# Editing a nanobody against a GFA family protein

The target is a GFA family protein from Actinomycetota, possibly a single domain of it, and the binder is a 114-residue nanobody. Every structure and outcome here comes from a prediction model, so real binding may differ.

Target sequence: MSNPRTGRCLCGGVRFEIDGPARPVWNCHCHRCRRWTGHFMAATNCEYDDFTLVEEGTLRWHHPADDPNVAYGSCRECGSSLFWQVVEPPPEGPYVQTRCMWICAGALDTPTGLWTERAIFCAEASDYHTLDPAIENRARE

Starting nanobody: QVQLQESGGGLVQAGGSLRLSCAASGSDKSLALMGWYRQAPGKQREFVAISGFGLDFYAGSVKGRFTISRDNAKNTVYLQMNSLEPEDTAVYYCNVFFKLTDYWGQGTQVTVSA

Residues are numbered sequentially along each chain, without an antibody numbering scheme.

The starting design uses all three CDR loops. In CDR2, F53 lies against the target's Y48, F51, L53 and M101, while L55 and F57 cover a patch that includes the target's W61, H63 and V87. CDR3 runs along the target's E47, Y48, D49 and R99. CDR1 also reaches Y48 and D49, and the framework's F47 touches the target's E88.

Edits always name binder residues. Each variant is built on the incumbent, the best design so far, and compared with it.

## 1. F57I + F97S

F57 in CDR2 rests on the target's H63, P68 and V87, and F97 in CDR3 on its Y48 and R99. Replacing both rings is predicted to weaken binding.

The binder shifts, bringing I57 against the target's Y48, Q85 and V87. S97 hydrogen-bonds to R99 but leaves Y48, and the binder's K29 and F98 lose touch with D49. The smaller side chains probably cannot replace the broad aromatic surfaces.

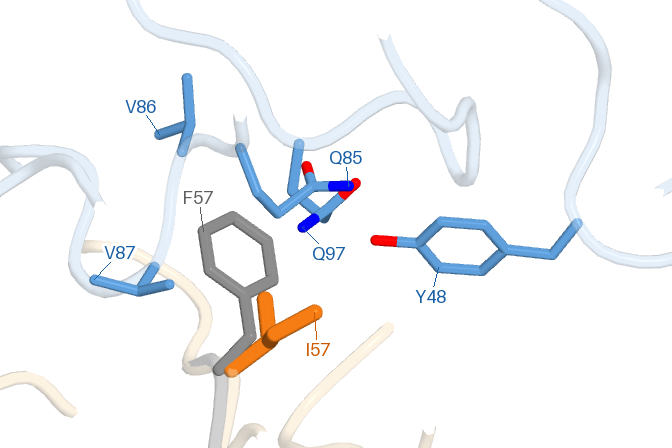
F57I near the target's Y48, Q85 and V87, with the old binder laid onto the new pose; close-ups show old side chains in gray, new ones in orange and target residues in blue. The close-ups each come from a single predicted structure, whose polar contacts are dashed; the text counts only contacts that most of the models share.

## 2. F53Y + D102Y

F53 in CDR2 sits among the target's Y48, F51, L53 and M101, with a backbone hydrogen bond to W61. D102 in CDR3 forms a salt bridge with the target's R99. The two tyrosines are expected to reduce affinity sharply.

No reliable pose emerges. A hydroxyl may be unwelcome in that greasy pocket, and tyrosine cannot supply aspartate's charge, but either edit could be responsible.

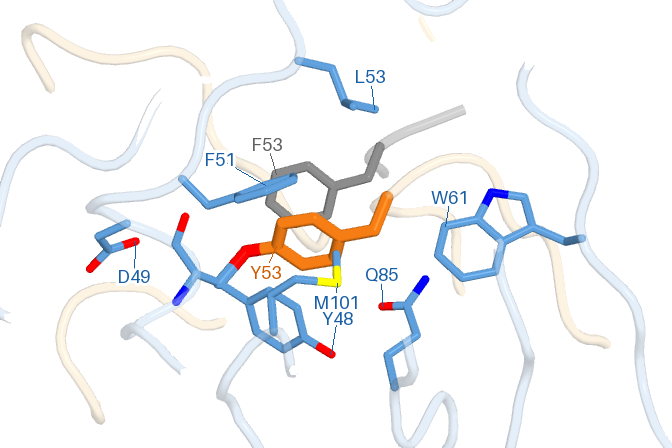
F53Y with the target's Y48, F51, W61 and M101.

## 3. G52I + L55I

Both positions are in CDR2. G52 has no steady contact, while L55 touches the target's W61, H63 and V87. This variant comes out ahead in the prediction and becomes the incumbent, carrying both edits forward.

I52 now meets the target's Y48, and I55 keeps only W61. As the pose adjusts, the binder's A32 reaches Y48, L33 reaches R99 and F47 reaches V87, although F53 loses its backbone bond. Adding a hydrophobic side chain beside Y48 plausibly helps, but the two edits are not tested separately.

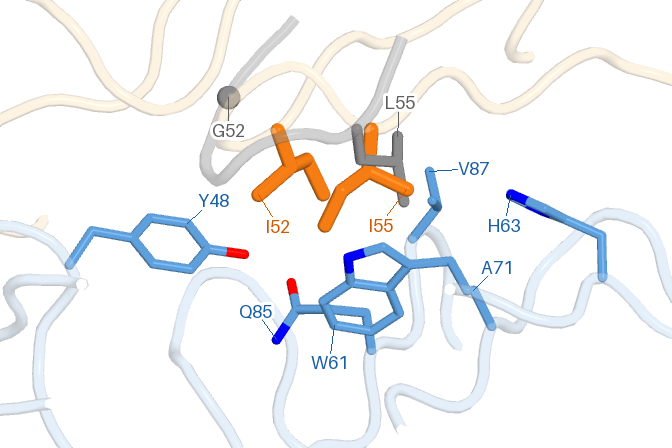
G52I and L55I with the target's Y48, W61, H63 and V87.

## 4. I52Y + F97K

I52 leans on the target's Y48, and F97 lies against both Y48 and R99. In the prediction, this pair falls far behind.

The model cannot place the binder with confidence. Tyrosine may be too bulky at 52, and lysine at 97 would put a positive charge beside the target's arginine.

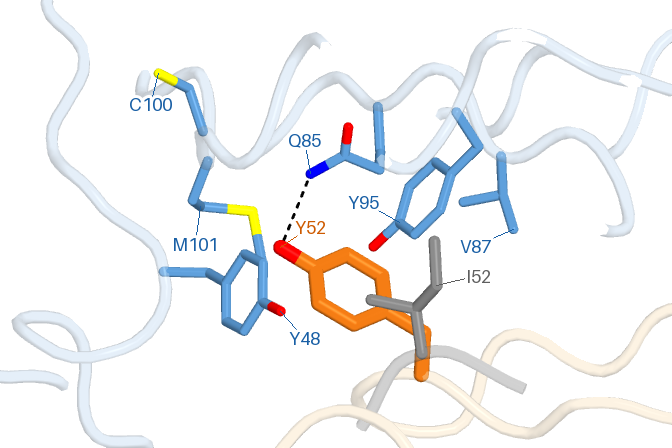
I52Y with the target's Y48, Q85 and V87.

## 5. L33I + F53A + D102E

L33 in CDR1 contacts the target's Y48 and R99. F53 now touches Y48, F51 and M101, and D102 still pairs with R99. Binding is predicted to weaken greatly.

Again there is no trustworthy pose. Alanine would leave the pocket around 53 mostly empty, a likely cost, though the subtler changes in branching at 33 and reach at 102 may also matter.

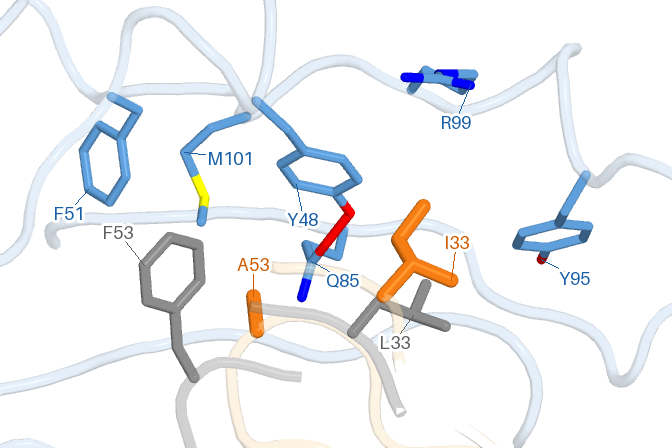
L33I and F53A with the target's Y48, F51, R99 and M101.

## 6. I52T + F53K + D56F

Within CDR2, I52 and F53 share the target's Y48, F53 also meets F51 and M101, and D56 only grazes H63. The combination is predicted to be very harmful.

With no dependable pose, the explanation rests on chemistry: two hydrophobic residues become polar, and burying a lysine among nonpolar side chains is usually costly.

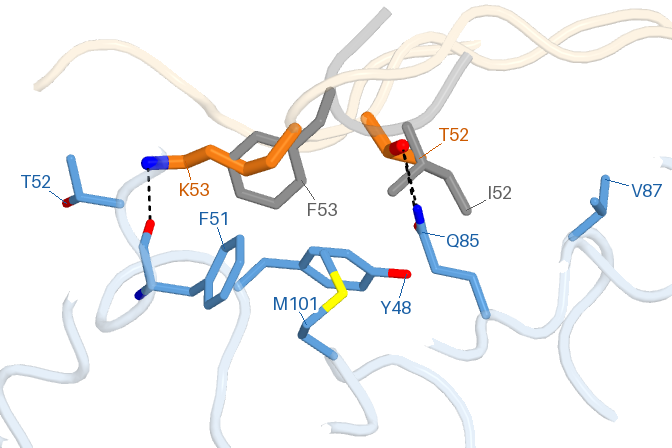
I52T and F53K with the target's Y48, F51 and M101.

## 7. F53I + I55L + D102L

F53 occupies the target's pocket of Y48, F51 and M101, I55 touches its W61, and D102 pairs with its R99. These edits are expected to hurt badly.

The binder finds no convincing placement. Leucine cannot form the salt bridge, and isoleucine, branched close to the backbone, may fit poorly at 53. Every edit at 102 so far accompanies one at 53, so their effects remain entangled.

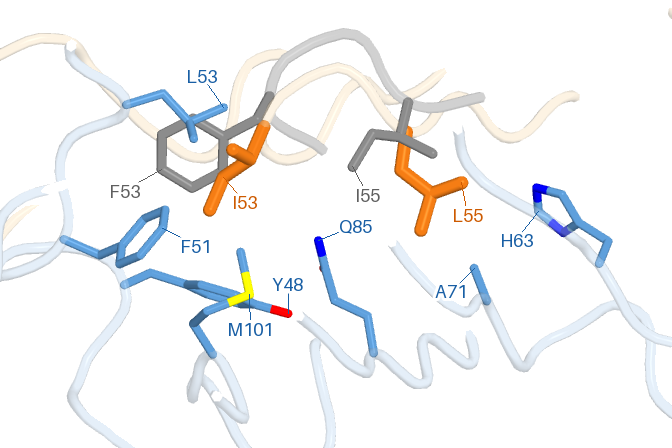
F53I and I55L with the target's Y48, F51, H63 and M101.

## 8. I52F + D56S + F57Y

I52 contacts the target's Y48, and D56 brushes H63. In the incumbent, F57 spreads across the target's H63, N69, V70, A71 and V87. A large drop in affinity is expected.

F52 adds contacts with Q85 and V87, but the binder moves. Y57 leaves its patch for the target's P89, S56 holds nothing steadily, and the binder's F47 and I50 lose V87. Extra bulk at 52 or 57 may be pushing the loop out of place.

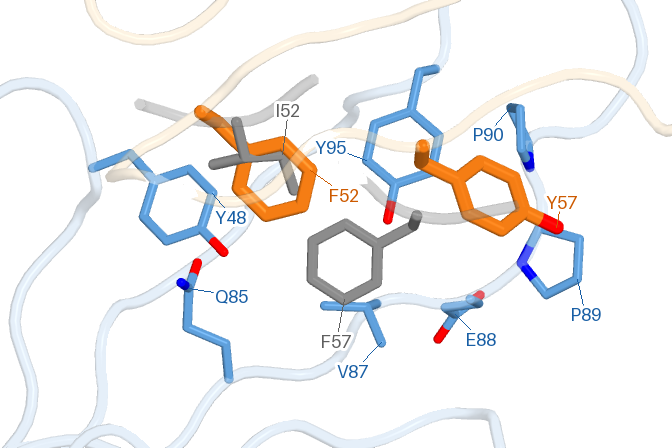
I52F and F57Y with the target's Y48, Q85, V87 and P89.

## 9. I55V + Y58H + N95G

I55 rests on the target's W61, Y58 at the end of CDR2 skims P68, and N95 in CDR3 hydrogen-bonds to R99. The variant comes out behind in the prediction.

V55 touches W61, H63 and A71 in a shifted pose, while H58 and G95 make no lasting contact. The binder's A32, I50 and L100 also lose partners. These losses and the missing bond to R99 may outweigh what valine gains.

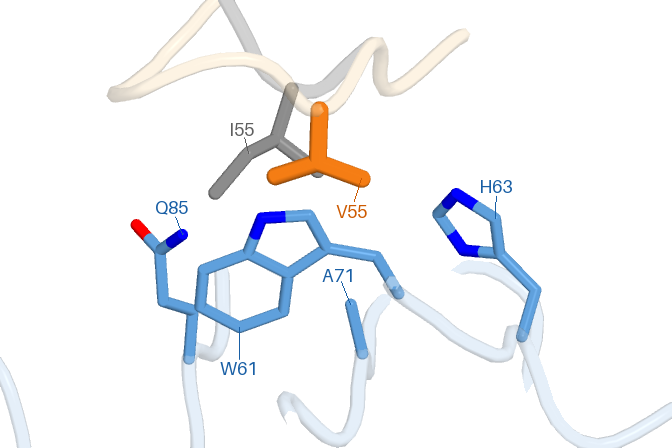
I55V with the target's W61, H63 and A71.

## 10. I55Y + F57E + F97Y

I55 touches the target's W61, F57 covers the patch between its H63 and V87, and F97 lies on its Y48 and R99. Together the edits are predicted to weaken binding severely.

Y55 gains considerable packing and a hydrogen bond to H63. However, the pose moves, E57 hardly reaches the target, and Y97 keeps R99 without Y48. Richer contacts at 55 apparently cannot offset the packing lost elsewhere.

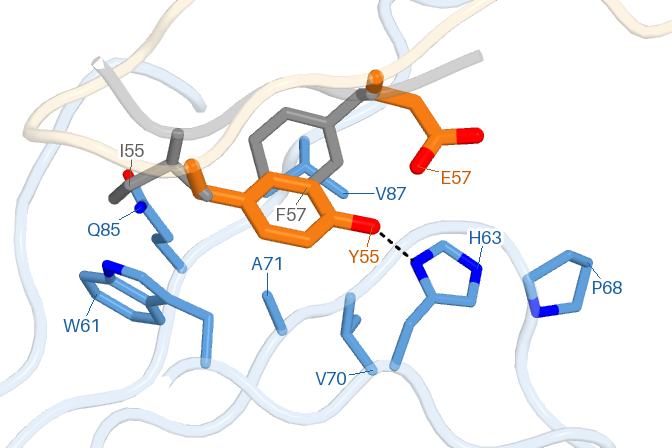
I55Y and F57E with the target's W61, H63, A71 and V87.

## 11. L33Q + I52T + I55M

L33 contacts the target's Y48 and R99, I52 its Y48, and I55 its W61. This set is expected to reduce affinity.

The pose shifts and Q33 loses R99. T52 keeps Y48 and hydrogen-bonds to Q85, while M55 extends to H63 and A71. The contacts alone do not explain the decline, though more polar neighbors may suit Y48 less well.

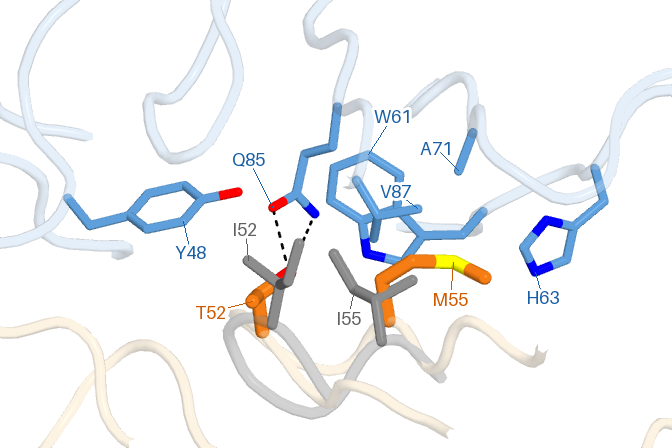
I52T and I55M with the target's Y48, W61, H63 and Q85.

## 12. F57E + F98H

F57 lies across the target's H63, N69, V70, A71 and V87, and F98 in CDR3 sits against its D49. The prediction puts this variant far behind.

E57 hydrogen-bonds to H63 and keeps V87 but gives up the rest, and H98 scarcely meets D49. The binder shifts, taking its F47 and I50 off V87. A carboxylate seems a poor substitute for a ring on this partly nonpolar surface.

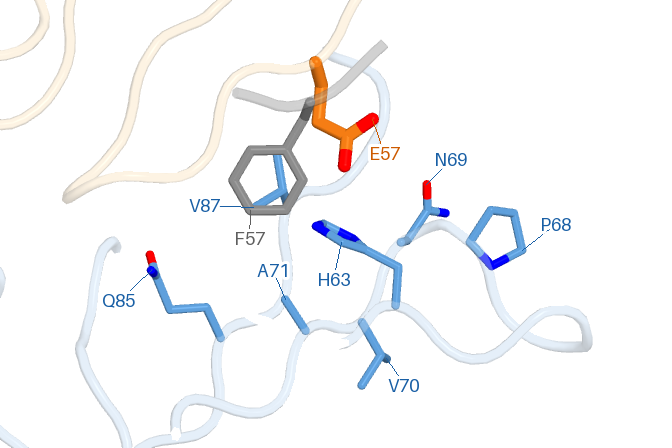
F57E with the target's H63, N69, V70, A71 and V87.

## 13. I52L + F57V + F98K

I52 touches the target's Y48, F57 its patch from H63 to V87, and F98 its D49. The three edits are predicted to be harmful.

K98 forms a salt bridge with D49, and L52 adds Q85. But V57 retains only V87, and the shifted binder loses contact with the target's E47 and E88. Shrinking residue 57 probably costs more than the new charge pair returns.

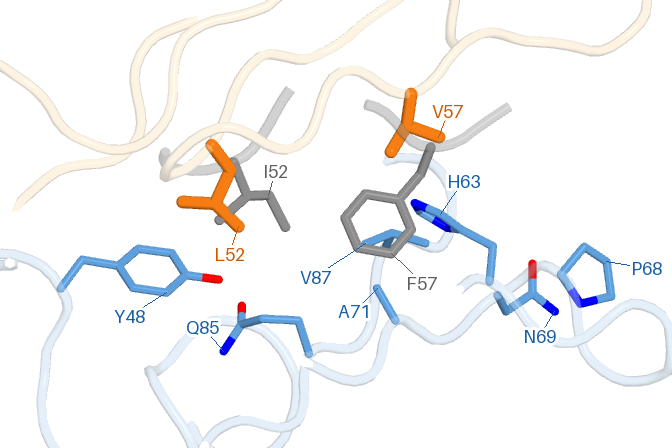
I52L and F57V with the target's Y48, H63, Q85 and V87.

## 14. F53L + Y58Q + N95S

F53 contacts the target's Y48, F51 and M101, Y58 lightly touches its P68, and N95 hydrogen-bonds to its R99. Affinity is expected to fall steeply.

Leucine at 53 keeps the same partners, but neither Q58 nor S95 holds a contact. The binder's F57 trades N69 and V70 for P68, and its F47 loses V87. As in variant 9, suspicion falls on changing 58 and 95, including the lost bond to R99.

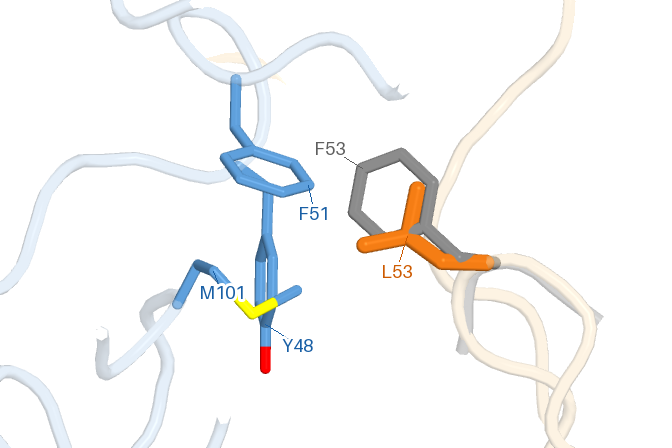
F53L with the target's Y48, F51 and M101.

## 15. F53L + F98K + L100Y

F53 sits against the target's Y48, F51 and M101. In CDR3, F98 touches the target's D49 and L100 its E47. This variant is predicted to strengthen binding, and all three edits pass into the new incumbent.

K98 forms a salt bridge with D49, while Y100 hydrogen-bonds to E47 and lies against E47 and T98. The binder's L53 keeps only Y48, but its F47 gains P68 and I52 gains V87. Giving the target's acidic residues polar partners is the likeliest benefit. Still, F98K and F53L each appear in a losing variant too, and no edit here is isolated.

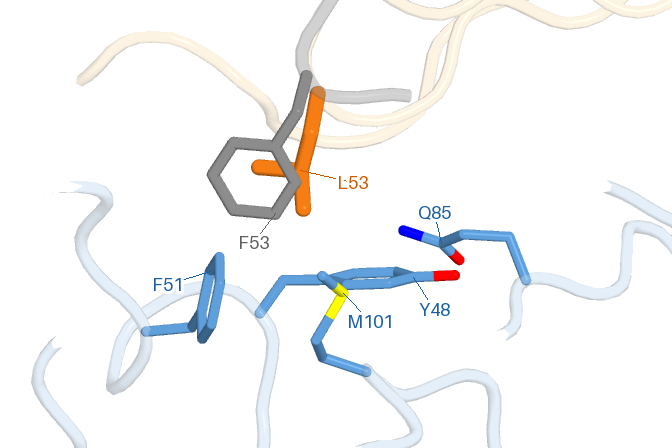
F53L with the target's Y48, F51, Q85 and M101.

## 16. S30K + L31F

S30 and L31 in CDR1 have no stable contact with the target. Changing them is predicted to be harmless but no real help, so the incumbent stays.

K30 and F31 do not engage the target either, which probably explains the indifference.

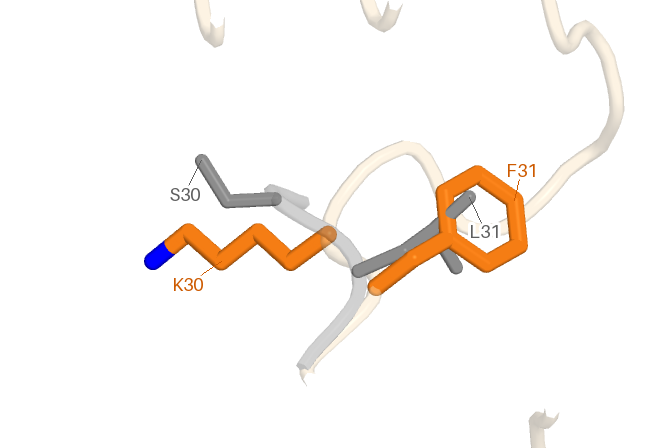
S30K and L31F, with no target residue close enough to draw.

## What this target wants

The best design is variant 15, carrying G52I + F53L + L55I + F98K + L100Y. It comes out far ahead of the start in the prediction, with a moderately confident interface.

Final nanobody: QVQLQESGGGLVQAGGSLRLSCAASGSDKSLALMGWYRQAPGKQREFVAISILGIDFYAGSVKGRFTISRDNAKNTVYLQMNSLEPEDTAVYYCNVFKKYTDYWGQGTQVTVSA

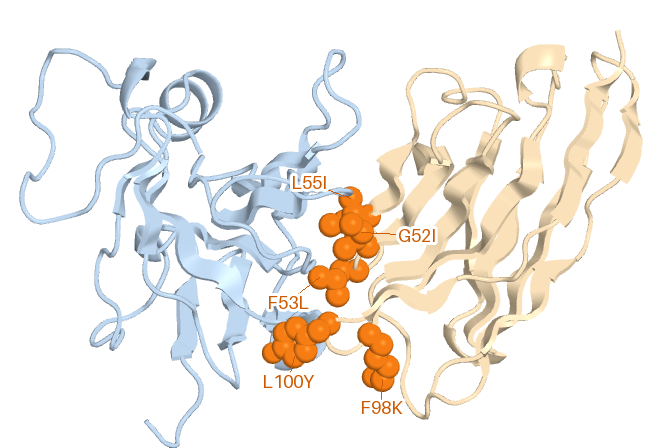
The final complex, with the target in pale blue, the binder in pale orange and side chains that differ from the start as orange spheres.

The predictions favor nonpolar cover for the target's Y48, supplied by the binder's A32, L33, I52, L53 and F97. Isoleucine is the favored residue at 52, and at 55 against the target's W61, while leucine or phenylalanine can serve at 53. The binder's F47, I50, I52 and F57 gather around the target's V87. F57 looks especially worth keeping, since every variant replacing it falls behind.

Around this core, the predictions favor polar partners for the target's charges: the binder's K98 for D49, Y100 for E47, N95 and D102 for R99, and the framework's Y37 for E88 and R99.

They disfavor variants with aromatic bulk at 52, tiny or charged residues at 53, replacements for F97, or lost bonds to the target's R99. Because edits come in groups, these preferences are inferences. A new hydrogen bond or salt bridge repeatedly fails to rescue a variant that gives up packing elsewhere, so the predictions favor adding polar contacts while keeping the hydrophobic core seated.